The target is an aminoglycoside phosphotransferase domain-containing protein from Pseudonocardiaceae, possibly a single domain of it. The site comprises its N-terminal segment, part of a helix and the loop that follows, and a strand leading into a tryptophan-bearing loop.

Target sequence: MRAALSTLLDGIPCSATPELRTSTDLPESWWQELRTSLTALAATERTHLRQADLTRRLAVFFGDRPGDTTIGQWSAAHTDLHWANLLRSDTTPHCVLLDWEGWGRAPAGYDAACLYAHSLLAPATAAQVATALGAQLHARDGLLAQLYVTTRLLMRVDQGDYPDMVIPLHRNAERALDLLAVTRR

Starting 68-residue minibinder: MELEIKDPTPEEVVEILEKHGVVLLSSDPFSDEEFLKELFERLKGSRFLQAFYVEDGIPTFFIQKKEN

Structure prediction before any mutation:
Amino acid sequence: MRAALSTLLDGIPCSATPELRTSTDLPESWWQELRTSLTALAATERTHLRQADLTRRLAVFFGDRPGDTTIGQWSAAHTDLHWANLLRSDTTPHCVLLDWEGWGRAPAGYDAACLYAHSLLAPATAAQVATALGAQLHARDGLLAQLYVTTRLLMRVDQGDYPDMVIPLHRNAERALDLLAVTRR
Amino acid sequence: MELEIKDPTPEEVVEILEKHGVVLLSSDPFSDEEFLKELFERLKGSRFLQAFYVEDGIPTFFIQKKEN
Repeated sequence: MRAALSTLLDGIPCSATPELRTSTDLPESWWQELRTSLTALAATERTHLRQADLTRRLAVFFGDRPGDTTIGQWSAAHTDLHWANLLRSDTTPHCVLLDWEGWGRAPAGYDAACLYAHSLLAPATAAQVATALGAQLHARDGLLAQLYVTTRLLMRVDQGDYPDMVIPLHRNAERALDLLAVTRR
Repeated sequence: MELEIKDPTPEEVVEILEKHGVVLLSSDPFSDEEFLKELFERLKGSRFLQAFYVEDGIPTFFIQKKEN
């Protein structure tokens, strides 16, 4: 590892709030860099989320509806990915991910689930997230991650965060439950 | 200005940050969990942000002073 001086980062957060309230148009190169950064994370034994905690939380919110909540694939994740933690720039194509204090092992697709949930007020950009990160987002582990992330945000709504997101978050949970039921056969 | 330290300690990284307001880590720091654990503990409650991206296939990690 080498430490060196550098110039300051150029760019601004994609949103002042974690939730995206107005759709934004980001170039394909920005989305490609996001995917590259999320897949470049080294494996870690640092735990962000334990299977037992995920299973307990989903049972509290959804009862038996999720079915088997065992995660098949765990991977390193940012774990707090939202639009205030992502930079954009008019002069560079860089997608820069901020605020790594929560990083650790989480279900595969956890970061995709976080970003998708934070996009629910901006349907055009939510569709772009689903296109850019859809393989993990719509796999079984990603659907379980979406349910878990939805519960995280709903608990923050009770604390005054994420105004206007109660209905979109419940709708997102119902969509994920329906998709899980189809994947179970 | 060329300041470069091989295999810095978390303390050395913090010293650079306090003095210059920015540091670039050019190897993947996420592969060294004890380094990051100690670094984040020293930055706890800090006015610094941590930024990550991949440039030309090289994982790049920044720490810089937040705007107040």

All structures and all effects on binding reported here come from computation, not experiment. Each design is compared with the parent, the best design up to that point. Replacements are always in the binder, and target residues are identified as such.

The first design is Leu25Gln+Glu55Ile. Leu25, on the binder's second strand, lies against target Met1 and Ala3, while Glu55 has no steady partner. When the pair is modeled, the complex is destabilized. No reliable pose emerges. A polar amide may suit that nonpolar patch poorly, but the replacements cannot be separated.

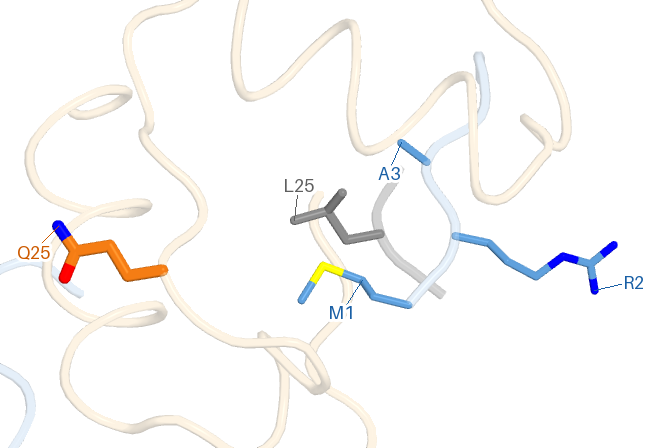
Leu25Gln, overlaid on the parent's pose, is shown with target Met1, Arg2 and Ala3 (old side chain gray, new one orange, target residues blue). The close-ups each come from a single predicted structure, whose polar contacts are dashed; the discussion ignores those that don't recur across predictions.

Phe62Ile changes a fourth-strand residue that contacts target Ser6 and Leu9. In this variant, predicted recognition of the target is better, and it becomes the parent. Ile62 keeps only the Leu9 contact, so added contacts do not explain the gain. A compact, β-branched side chain may fit this strand position more comfortably.

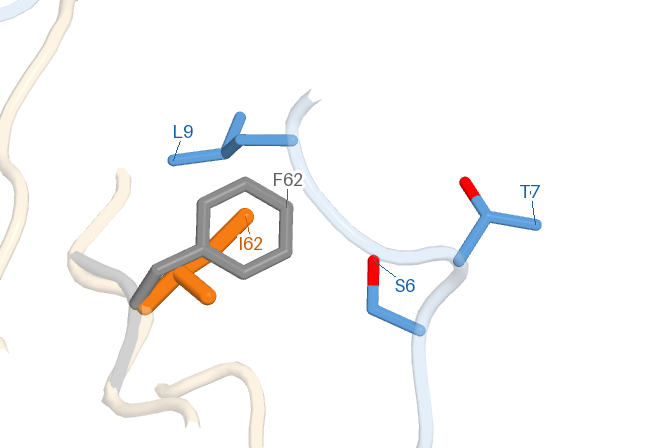
Phe62Ile is shown with target Ser6, Thr7 and Leu9.

In Pro8Met+Glu33Asn, the original proline touches target Ala3. The glutamate hydrogen-bonds to target Thr44 and the Glu45 and Arg46 backbone, and rests against Trp103. The predicted effect is probably a wash, and the parent stays. Met8 adds a backbone hydrogen bond to target Met1, while the shorter Asn33 keeps Thr44 and Trp103 but loses the backbone bonds. Gains and losses may cancel.

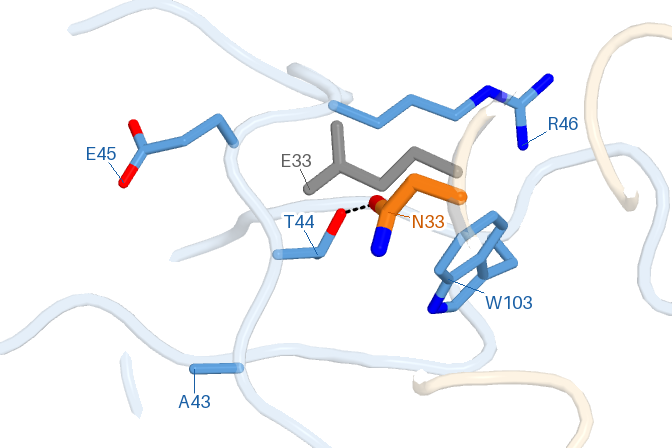
Glu33Asn is shown with target Thr44, Glu45, Arg46 and Trp103.

Phe61Leu replaces a ring that lies against target Trp100. In the model, the stability of the complex is essentially unaffected, and the parent is kept. Leu61 only grazes Trp100, but binder Gln50 now contacts that residue and may compensate.

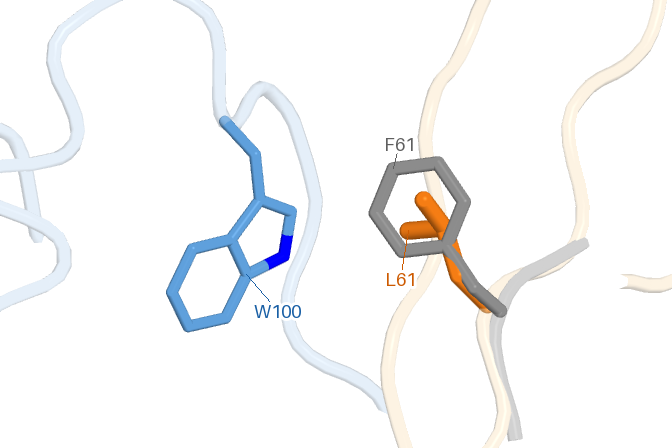
Phe61Leu is shown with target Trp100.

Met1Thr+Val23Trp alters residues touching target Leu5 and Ala3, respectively. Predicted recognition is poorer, and the pair is dropped. Thr1 scarcely reaches Leu5, and Trp23 finds no partner beyond Ala3. Binder Phe52 also loses target Leu41, suggesting that the added bulk or the shortened first residue shifts the fit.

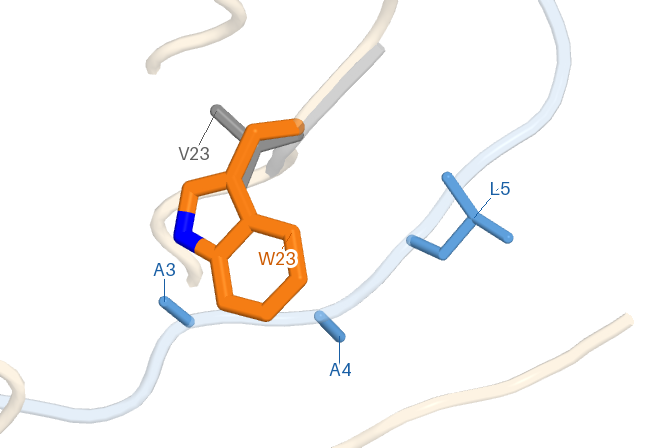
Val23Trp is shown with target Ala3, Ala4 and Leu5.

Ala51Val+Glu55Tyr modifies the third strand, where Ala51 lightly brushes target Leu9 and Val96 through Trp100, and Glu55 just reaches target Thr92. The prediction is a probable impairment, so the parent remains. Val51 engages target Leu9, Val96 and Leu98, whereas Tyr55 has no steady contact. Binder Gln50 loses its bond to the target Trp100 backbone, so the valine may crowd the paired strands.

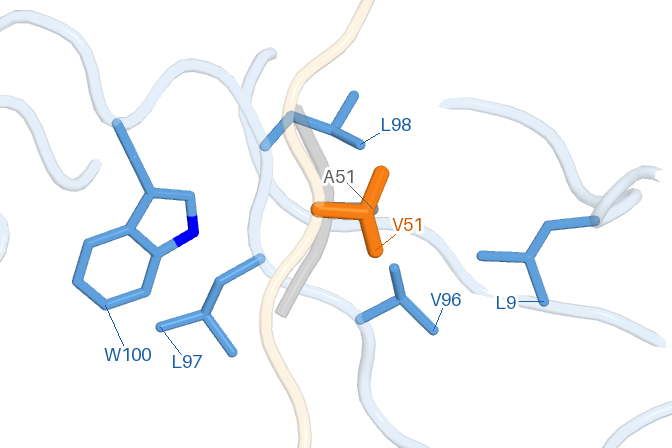
Ala51Val is shown with target Leu9, Val96, Leu97, Leu98 and Trp100.

Leu24Lys+Glu55Val again replaces the glutamate near target Thr92, along with a leucine that pairs its backbone with target Ala4 and touches Ser6. The modeled complex is stabilized, and both replacements are carried forward. Lys24 preserves the leucine's contacts, and Val55 settles against target Thr92 and Pro93. A small nonpolar side chain plausibly suits that loop, although neither replacement is tested alone and the similar Ile55 was part of an unfavorable pair.

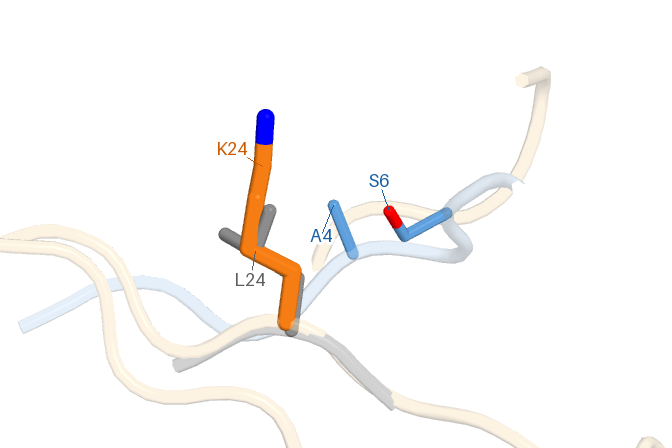
Leu24Lys is shown with target Ala4 and Ser6.

In Val22Thr+Leu36Met, the valine contacts target Ser6 and Leu8, and the leucine, on the second helix, contacts target Trp103. Predicted recognition is intact but no better, leaving the parent in place. The more polar Thr22 gives up Leu8, while Met36 maintains the Trp103 contact. Small gains elsewhere may offset the loss.

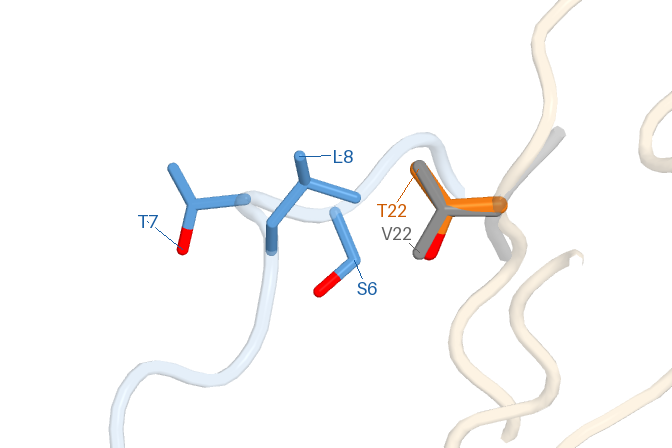
Val22Thr is shown with target Ser6, Thr7 and Leu8.

Lys24Ser+Ala51Gly shortens the lysine beside target Ala4 and Ser6 and the alanine facing the target's strand. Binding is predicted to be impaired, and neither is retained. Ser24 adds a hydrogen bond to the Ala4 backbone but loses Ser6, and Gly51 remains in only faint contact. Lost packing or glycine's low strand propensity could be responsible.

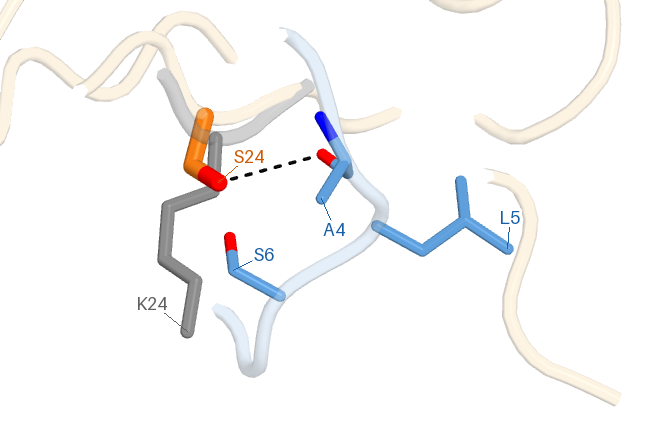
Lys24Ser is shown with target Ala4, Leu5 and Ser6.

Lys6Glu+Ser26Thr centers on target Arg2. Lys6 lies against it despite their like charges, and Ser26 hydrogen-bonds to its backbone. When the pair is modeled, stability is about the same, and the parent stands. Glu6 forms a salt bridge with Arg2, while Thr26 keeps the backbone pairing but loses the serine's additional bond. These may balance, and exposed salt bridges often contribute little.

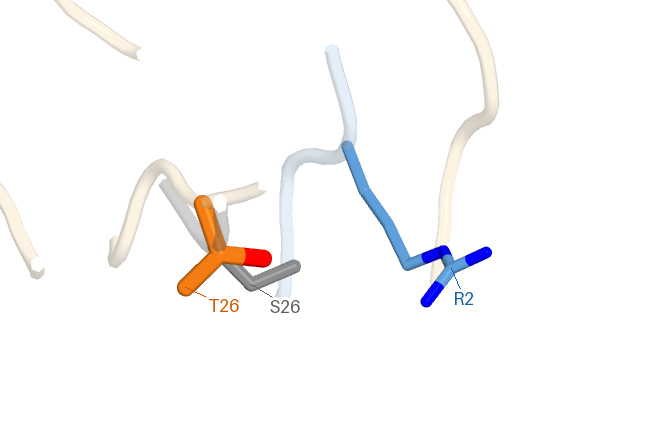
Ser26Thr is shown with target Arg2.

Leu36Met+Phe40Leu changes the second helix, where Leu36 touches target Trp103 and Phe40 touches target Trp100, Glu101 and Trp103. Predicted recognition is better, and this design becomes the parent. Met36 holds Trp103, Leu40 keeps both tryptophans but releases Glu101, and binder Lys37 now reaches target Arg46. Aliphatic side chains may let the helix seat more closely. Met36 brought no gain alongside Thr22, which points tentatively to Leu40 or the combination.

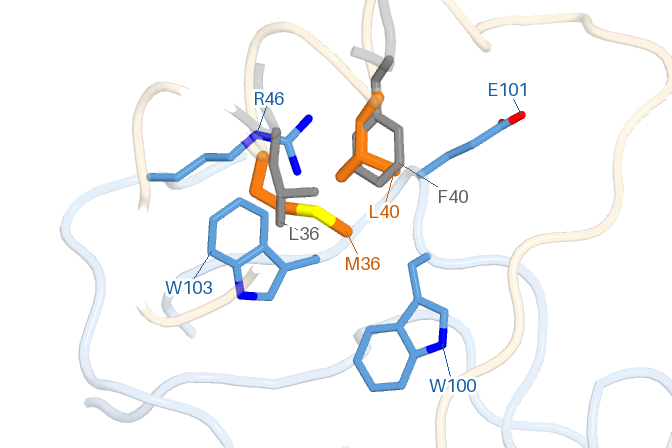
Leu36Met+Phe40Leu is shown with target Arg46, Trp100, Glu101 and Trp103.

Phe52Leu removes a ring that spans target Ser37, Leu41 and Trp100, at a position whose backbone pairs with target Leu97. The computed result is a probable impairment, and Phe52 stays. Leu52 retains Leu97 and Trp100 but loses both helix contacts, apparently lacking the reach to bridge the site.

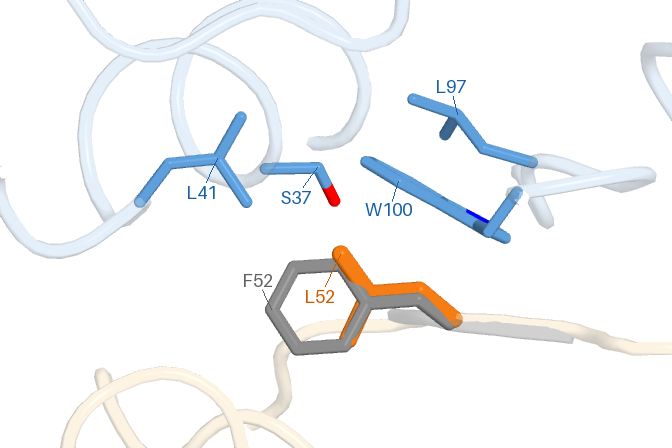
Phe52Leu is shown with target Ser37, Leu41, Leu97 and Trp100.

Lys44Tyr+Phe52Met replaces the same ring together with a loop lysine that grazes target Glu101. The modeled complex is about as stable as the parent's, and the pair is not adopted. Met52 loses target Leu41 but, unlike leucine, still reaches Ser37, and Tyr44 rests against Glu101. Methionine's length or the new tyrosine contact may make up for the missing ring.

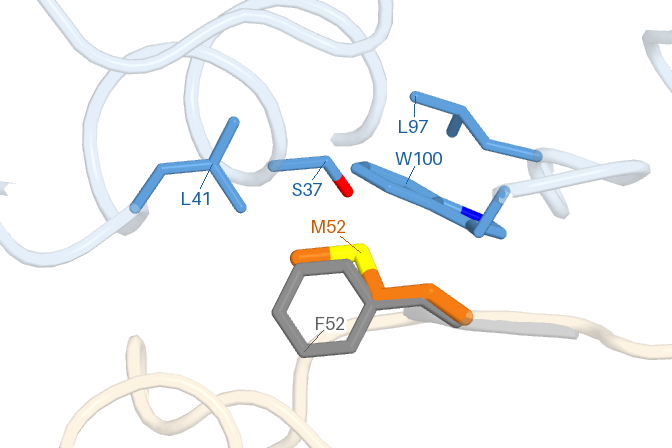
Phe52Met is shown with target Ser37, Leu41, Leu97 and Trp100.

Leu3Ile alters a loop residue lying against target Leu5. Predicted recognition is essentially unchanged, as is the parent. Ile3 keeps that contact and adds a backbone hydrogen bond to Leu5, suggesting that either aliphatic shape serves.

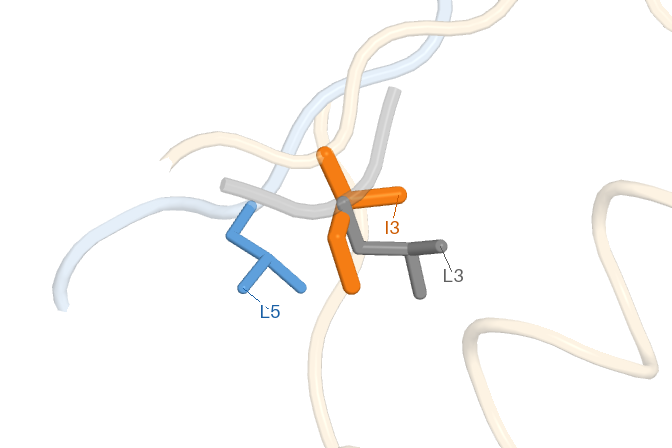
Leu3Ile is shown with target Leu5.

In Phe30Leu+Gln50Trp, the phenylalanine contacts target Leu41, Trp100 and Trp103, and the glutamine hydrogen-bonds to the target backbone at Asp99 and Trp100. The prediction is a large impairment, and the parent is kept. Leu30 loses Leu41, Trp50 loses the bond to Trp100, and binder Glu33 and Lys37 lose their packing with target Trp103 and Arg46. Weakening both nonpolar and polar anchors in one region probably explains the drop, though their shares are unknown.

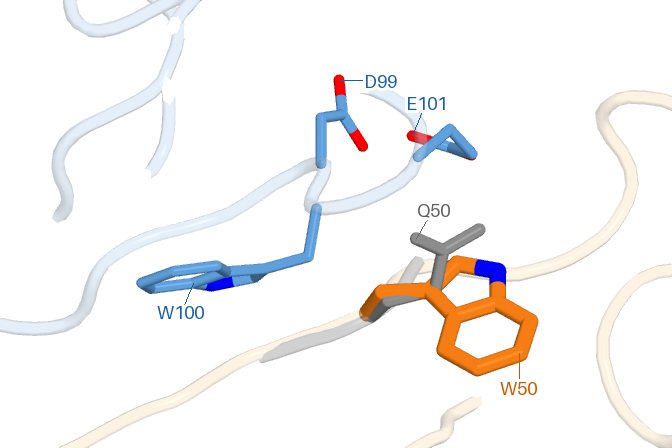
Gln50Trp is shown with target Asp99, Trp100 and Glu101.

The best design carries Leu24Lys+Leu36Met+Phe40Leu+Glu55Val+Phe62Ile. It is predicted to bind far better than the starting design, with a confidently modeled interface.

Final sequence: MELEIKDPTPEEVVEILEKHGVVKLSSDPFSDEEFMKELLERLKGSRFLQAFYVVDGIPTFIIQKKEN

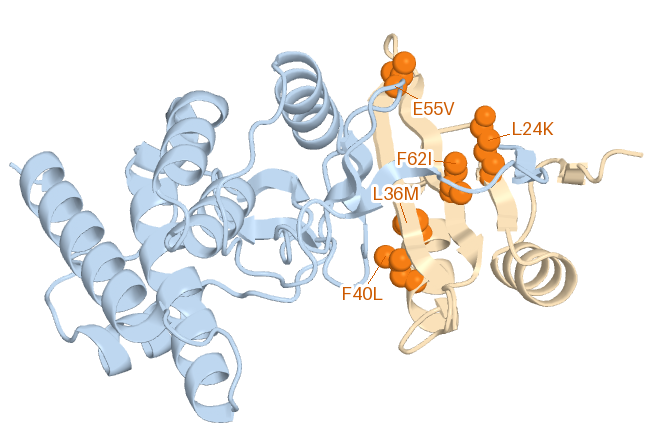
The final complex is shown with the target in pale blue, the binder in pale orange and the side chains that differ from the start as orange spheres.

The predictions favor a binder that pairs backbones with two target segments: binder positions 5, 7, 24 and 26 with target Met1 through Ala4, and positions 50 and 52 with target Asp99 and Leu97. Around target Leu41, Trp100 and Trp103, they favor long-reaching nonpolar side chains, with phenylalanine at binder position 52 and probably 30, and aliphatic residues at 36 and 40. Isoleucine at binder position 62 suits target Leu9. On the evidence of paired replacements, valine at 55 suits target Thr92 and Pro93, and Lys24, Leu25, Gln50 and Ala51 are worth keeping.

The predictions disfavor leucine at binder position 52 and, above all, Phe30Leu combined with Gln50Trp. Less certainly, they argue against a polar residue at 25, bulky aromatics at 23 or 55, and either enlarging or trimming Ala51. Additional polar contacts with the target's N-terminal segment bring no predicted gain in the designs that add a salt bridge to Arg2 or a backbone bond to Met1 or Leu5.